# Side-chain edits at a nanobody interface with a coral PLAT domain

The starting design is a nanobody (VHH) of 118 residues, modelled against strands and loops of the PLAT domain of a polycystin-1-related protein from Acropora millepora. Every structure and every effect on binding described here is a computational prediction, not a measurement.

Target sequence: SRFQLSVQTGHWFGAGTSADVYLILHDNDVVSHPVELKYVGKPLFQRSSCDVFLLSFPKNLIRNISKIHVWHDNKGDYPSWFLERITIKNVQTGERWVFECNRWLAVDEGNGKVECELF

Starting design: EVQLVESGGGVVQPGRSLRLSCAASGFTISDHSMHWVRQAPGKGLEWIGNIFSSGLIFYNPSLKSLVTISRDDSTNTLYLQMNSLRAEDTAIYYCARYDLIEYEFDYWGKGTLVTVSS

Backbone model:
């Protein structure tokens, strides 16, 4: 299965992150491998950016996404990240999921956590 | 040529432990995210866990208390330690390499069969 992942970073001053971002997909009790969202030579997760990734999963691993777990490693000079939403589209079936977050993932903002689960 | 060869499978009694090996050639194992995945008869694939190039390890929460992943860079070998084996752990166990550029598993071993039977 191939999924298009769109990650919308917030528009607030300082919303972008220097940290590496990771994602796990859940199909009820079935979990995917963690995906490291990283490109060579392109800045990611900048203020106001929408970053798009095309992910491939083995056919029988994840079929329907019931929740996602997203986090970052809190490294670099400005690790705090305001995540608006993550949109996922199965490019083969056209099925879409929208995971609203609208929270800081930061040790010094919001709830102080660098991770969240979104349904 | 990239190759992954699993070994250490076989028939074991319930409650016993088993260590699987995955010998890698054609690339440096510590430069990649390496994974263990299994498939029980008649079932879909189940992701077991991985080790990132950084050395950071993640496990499937349902298996976390039963498995340990390690990597020996000097022998270019990935390991899966499994404890307290149950009949439901009967499966073909694969090691796989993840391609960060294409976001997919690009090389798989042939797998090694583990049968848990009394």
């Amino acid at each position: 299965s191939r999924f298009q992942l769109s990650v919308q970073t917030g528009h607030w001053f300082g919303a972008g992150t220097s940290a590496d971002v990771y994602l796990i997909l859940h199909d009820n009790d079935v979990v995917s491998h963690p995906v490291e969202l990283k490109y060579v030579g392109k800045p990611l997760f900048q203020r106001s950016s929408c970053d798009v990734f095309l992910l491939s999963f083995p056919k029988n691993l994840i079929r329907n996404i019931s929740k996602i777990h997203v986090w970052h490693d809190n490294k670099g000079d400005y690790p705090s990240w305001f995540l608006e939403r993550i949109t996922i589209k199965n490019v083969q079936t056209g099925e879409r999921w929208v995971f609203e977050c609208n929270r800081w993932l930061a040790v010094d903002e919001g709830n102080g956590k660098v991770e969240c689960e979104l349904f | 040529e990239v190759q992954l060869v699993e070994s250490g499978g076989g028939v074991v009694q319930p409650g016993r432990s088993l260590r699987l090996s995955c010998a890698a050639s054609g690339f440096t194992i510590s430069d990649h995210s390496m994974h263990w995945v299994r498939q029980a008869p008649g079932k879909g694939l189940e992701w077991i866990g991985n080790i990132f190039s950084s050395g950071l390890i993640f496990y499937n929460p349902s298996l976390k208390s039963l498995v340990t992943i390690s990597r020996d860079d000097s022998t270019n070998t990935l390991y899966l330690q499994m404890n307290s084996l149950r009949a439901e752990d009967t499966a073909i166990y694969y090691c796989a390499r993840y391609d960060l550029i294409e976001y997919e598993f690009d090389y798989w071993g042939k797998g090694t069969l583990v049968t848990v039977s009394s």

Numbering runs sequentially along each chain and follows no antibody scheme. The target loop from Val31 to Pro34 lies against the binder's framework residue Trp47. Target His33 is also surrounded by binder His35, Tyr98 and Phe105, and target Pro34 by the CDR2 residues Asn50, Phe52 and Phe58. Binder Leu45, Phe105 and Trp108 gather around target Pro58, while Tyr103 in CDR3 reaches the target strand running from Phe53 to Ser56.

## 1. E104S

Binder Glu104, in CDR3, only grazes target Ser56. With serine in its place, the candidate ranks about the same, and the starting design stays. Ser104 is equally peripheral, although binder Asn60 loses contact with target Val31. Neither the length nor the charge of glutamate appears to matter much here.

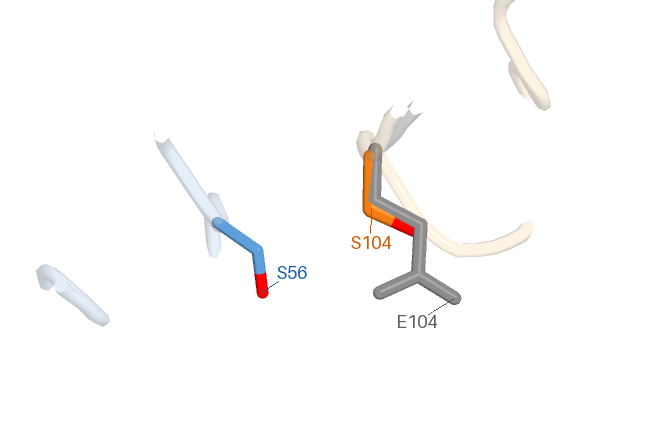
Close-up of E104S, with the old side chain in gray, the new one in orange and target Ser56 in blue. Each close-up shows one of several predicted models, with close polar atoms joined by dashes; the description keeps to bonds found in a majority of the models.

## 2. N50L

Leucine replaces binder Asn50, which rests against target Pro34. The result is a far poorer predicted binder and is set aside. No reliable pose emerges, so contacts cannot explain the loss. Possibly the space beside the proline suits a small, flat amide better than a branched hydrocarbon.

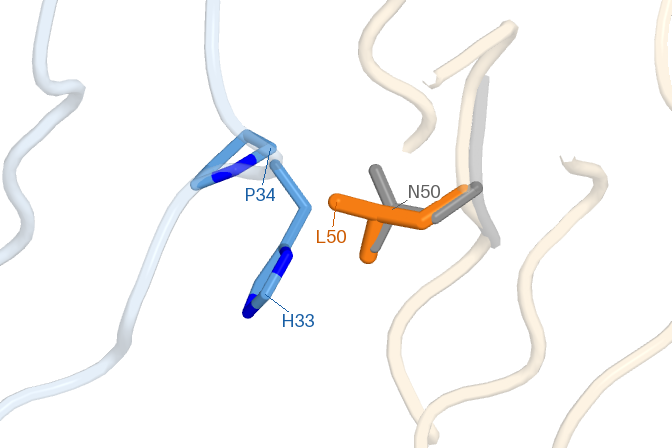
The N50L edit beside target His33 and Pro34.

## 3. F52I

The ring of binder Phe52 lies against target Tyr22 and Pro34, and this edit exchanges it for isoleucine. The candidate ranks far worse and is dropped. Ile52 finds no lasting partner, and the loss spreads: binder Asn50, Phe58 and Tyr103 part from target Pro34, Trp71 and Phe53, respectively. New contacts, from binder Leu45 to target Asn60 and Leu61 and from binder Tyr103 to the backbone of target Glu36, do not compensate. The ring probably helps seat the whole binder.

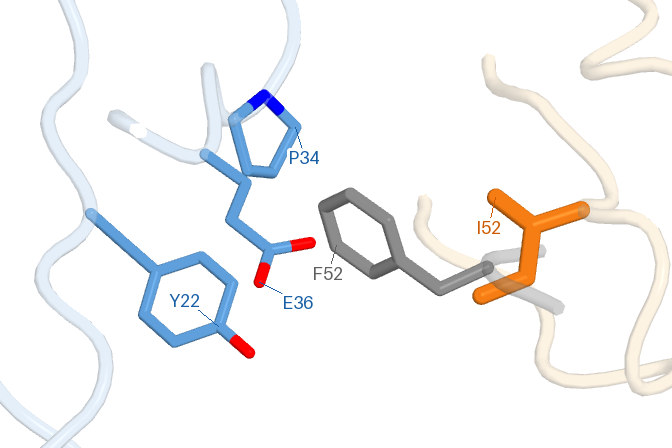
The F52I edit with target Tyr22, Pro34 and Glu36.

## 4. F52Y

Tyrosine adds a hydroxyl to the same binder ring, the one touching target Tyr22 and Pro34. This candidate is a much poorer predicted binder, so Phe52 remains. The complex cannot be modelled with confidence. Together with the isoleucine result, this suggests a site that needs a flat ring but cannot accommodate extra bulk or polarity at its tip.

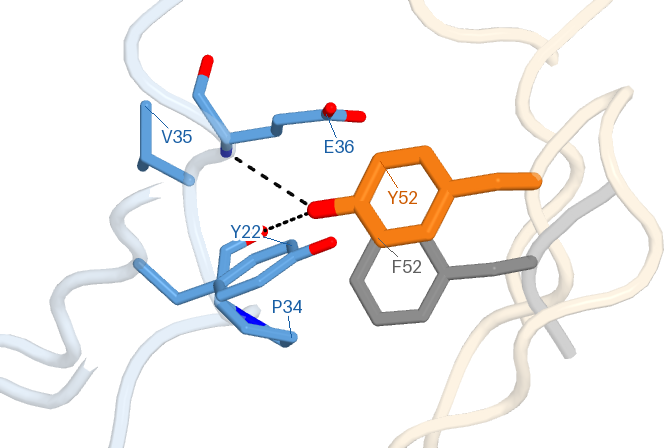
The F52Y edit with target Tyr22, Pro34, Val35 and Glu36.

## 5. L100N

In CDR3, binder Leu100 brushes target Glu36 and Lys38. Changing it to asparagine gives a better predicted binder, which becomes the best design so far. Asn100 only skims target Lys38, so the contacts do not account for the gain. A polar amide may simply suit these charged neighbours better than a poorly buried leucine.

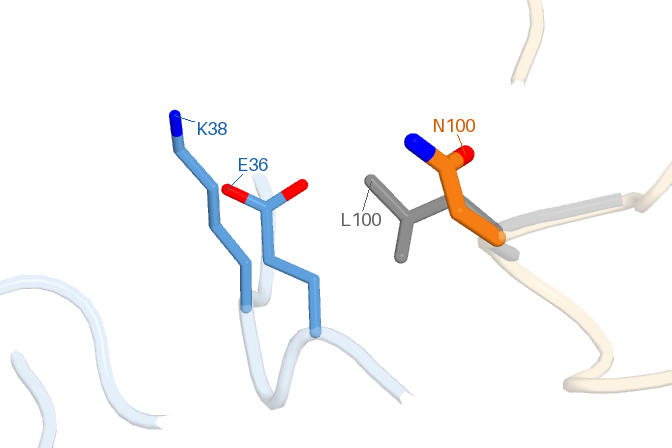
The L100N edit near target Glu36 and Lys38.

## 6. Y103F

This edit removes the hydroxyl of binder Tyr103. That residue sits against target Val35, Phe53 and Leu55, hydrogen-bonds to the backbone of Lys38, and pairs its own backbone with that of Ser56. The candidate ranks better, and Y103F is carried forward with L100N.

Phe103 gives up the Lys38 bond, keeps the other contacts and adds target Tyr39. Binder Asn100 also gains a hydrogen bond to the backbone of target Glu36. A plain ring seems to settle more favorably into this largely hydrophobic patch, where the hydroxyl's bond may not repay the cost of leaving water.

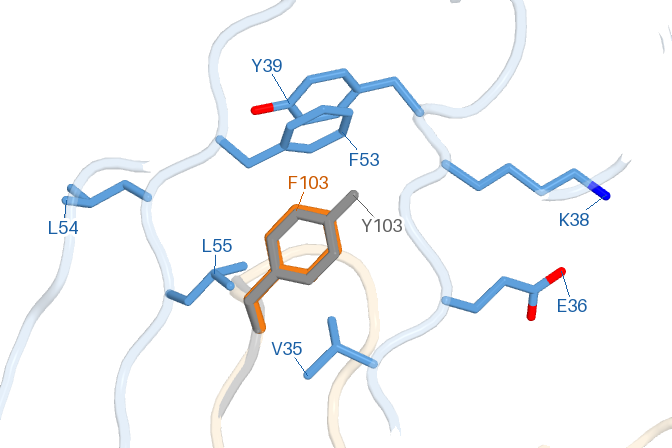
The Y103F edit among target residues including Val35, Lys38, Tyr39, Phe53 and Leu55.

## 7. F103W

Binder Phe103, now touching target Val35, Tyr39, Phe53 and Leu55, is enlarged to tryptophan. The candidate ranks worse than the best design so far and is not kept. Trp103 retains those contacts and the backbone pairing, and adds a hydrogen bond to the backbone of target Glu36, while binder Asn100 switches to that glutamate's side chain. The contacts offer no clear cause, though the larger ring may fit less comfortably.

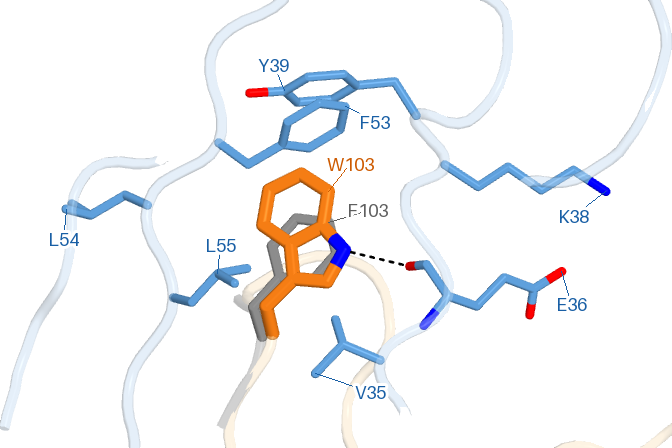
The F103W edit among target residues including Val35, Glu36, Tyr39, Phe53 and Leu55.

## 8. F105D

Binder Phe105, in CDR3, spans target His33 and Pro58. Substituting aspartate yields a far poorer predicted binder, and the edit is discarded. There is no dependable pose to inspect, but a short, charged side chain would presumably fail to cover the two target rings and be costly to bury.

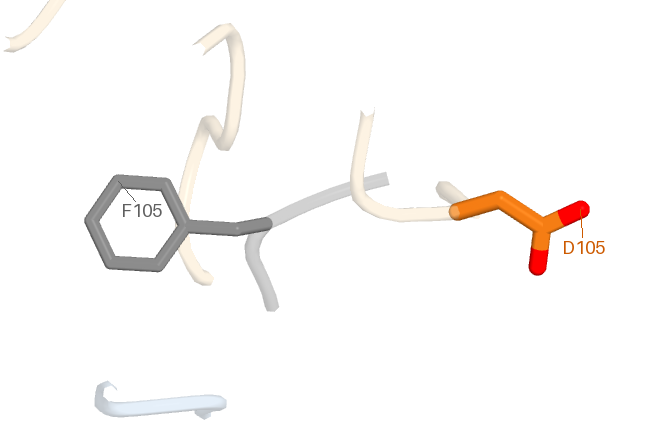
The F105D edit, with the earlier binder superimposed on the new pose.

## 9. F105Y

Here binder Phe105 gains a hydroxyl on the ring that meets target His33 and Pro58. The ranking is essentially unchanged, so phenylalanine stays. Tyr105 preserves both contacts and hydrogen-bonds to target His33, while binder Asn100 loses its bond to the backbone of target Glu36. These changes may cancel, or the ring alone may supply most of what matters.

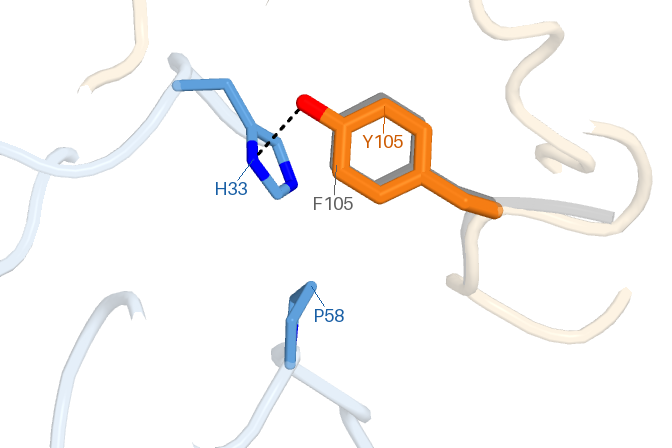
The F105Y edit with target His33 and Pro58.

## 10. E102Y

Tyrosine replaces binder Glu102, a CDR3 residue in marginal contact with target Leu54. The candidate ranks about level with the best design so far and is not adopted. Tyr102 engages Leu54 no more closely, suggesting that an aromatic ring adds little at the edge of this interface.

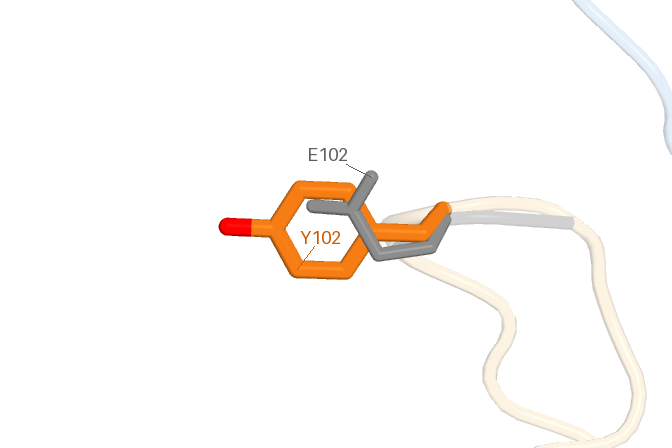
The E102Y edit, with no target residue near enough to be drawn.

## 11. F58L

Binder Phe58, in CDR2, leans on target Pro34 and Trp71. With leucine there, the candidate is a slightly better predicted binder, and the best design so far becomes F58L/L100N/Y103F. Leu58 touches the same residues, leaving the small gain unexplained. Hydrophobic contact is apparently enough here, without an aromatic ring.

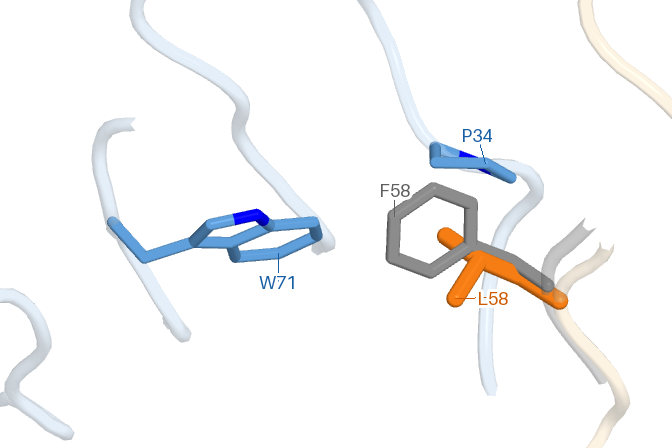
The F58L edit beside target Pro34 and Trp71.

## 12. L58M

The new binder Leu58, against target Pro34 and Trp71, is exchanged for the more flexible methionine. The candidate ranks much the same, and leucine is retained. Met58 keeps both partners, although binder Trp47 loses touch with target Val31. The position seems tolerant of different hydrophobic shapes.

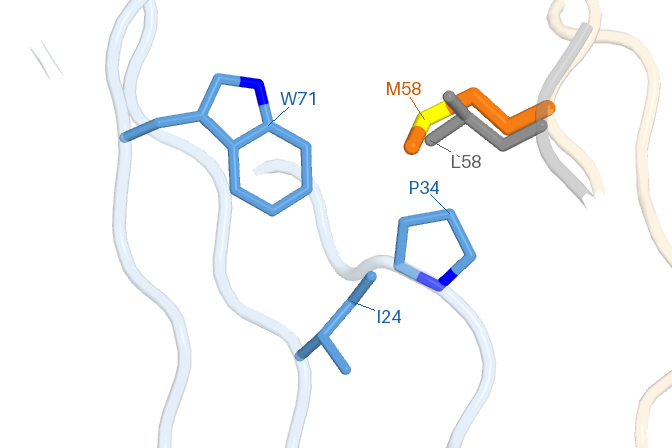
The L58M edit with target Ile24, Pro34 and Trp71.

## 13. F105H

Histidine takes the place of binder Phe105, which contacts target His33 and Pro58. This candidate ranks far worse and is set aside. Its placement on the target is uncertain. Since tyrosine is tolerated, the likely difficulty is that histidine's ring, though aromatic, is itself smaller and more polar.

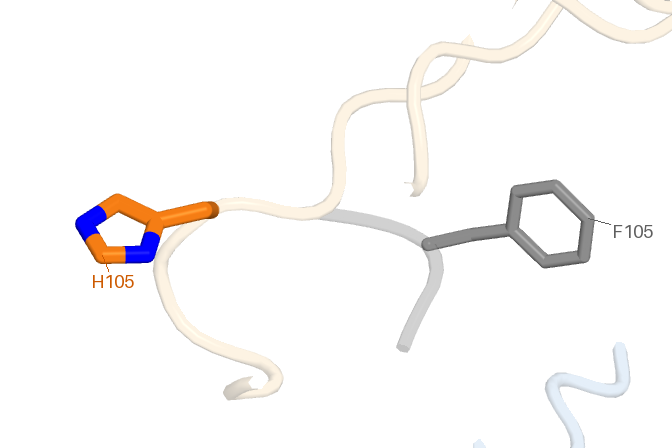
The F105H edit, with the earlier binder overlaid on the new pose.

## 14. F103V

Binder Phe103 is shortened to valine at the patch formed by target Val35, Tyr39, Phe53 and Leu55. A much poorer predicted binder results, and phenylalanine stays. No trustworthy pose is obtained. Valine is hydrophobic but probably too short to cover a patch that all the aromatic variants reach.

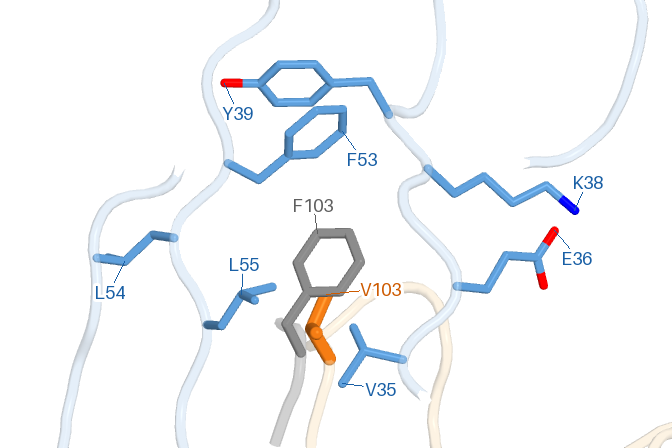
The F103V edit among target residues including Val35, Tyr39, Phe53 and Leu55.

## 15. F105Q

Glutamine puts a neutral, flexible amide where binder Phe105 meets target His33 and Pro58. The candidate ranks far worse, leaving the best design so far unchanged. Again, no convincing complex is predicted. Because glutamine is uncharged, the problem it shares with aspartate and histidine is plausibly the loss of a broad hydrophobic face.

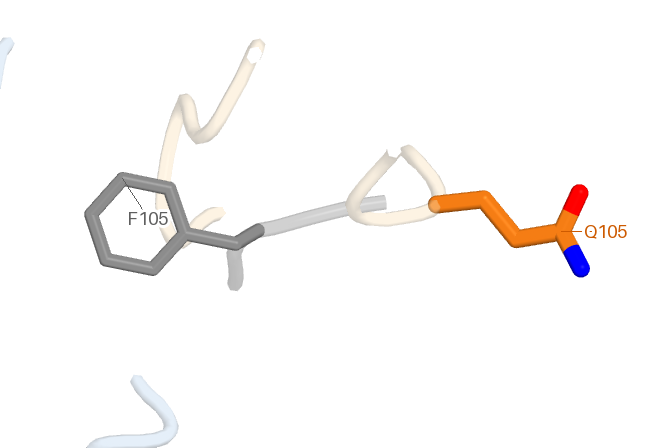
The F105Q edit, with the earlier binder superimposed on the new pose.

## The resulting design

The best design overall is F58L/L100N/Y103F. It ranks far better than the starting design, and its interface is predicted with confidence.

Final sequence: EVQLVESGGGVVQPGRSLRLSCAASGFTISDHSMHWVRQAPGKGLEWIGNIFSSGLILYNPSLKSLVTISRDDSTNTLYLQMNSLRAEDTAIYYCARYDNIEFEFDYWGKGTLVTVSS

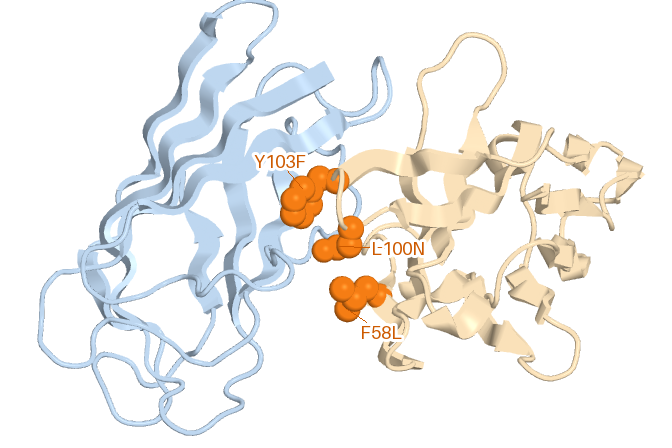
The whole final complex, with the target in pale blue, the binder in pale orange and the side chains changed by F58L/L100N/Y103F as orange spheres.

## What this target wants from a binder

The predictions favor hydrophobic rings of well-matched size at binder positions 52, 103 and 105. Phenylalanine is preferred at 52, against target Tyr22 and Pro34. It is also preferred at 103, where it covers target Val35, Tyr39, Phe53 and Leu55 and pairs backbones with Ser56. Position 105 accepts phenylalanine or tyrosine across target His33 and Pro58. Binder His35, Leu45, Trp47, Tyr98 and Trp108 also line the interface, but their preferences are untested.

Around this core, the predictions favor asparagine over leucine at binder positions 50 and 100, and leucine narrowly over phenylalanine at 58, where methionine does about as well. Positions 102 and 104 appear indifferent to the edits tried.

The changes to avoid, on these predictions, are leucine at 50, isoleucine or tyrosine at 52, valine or tryptophan at 103, and aspartate, histidine or glutamine at 105. At the aromatic positions, an extra hydrogen bond brings no predicted advantage, and the fit of the ring appears to matter more.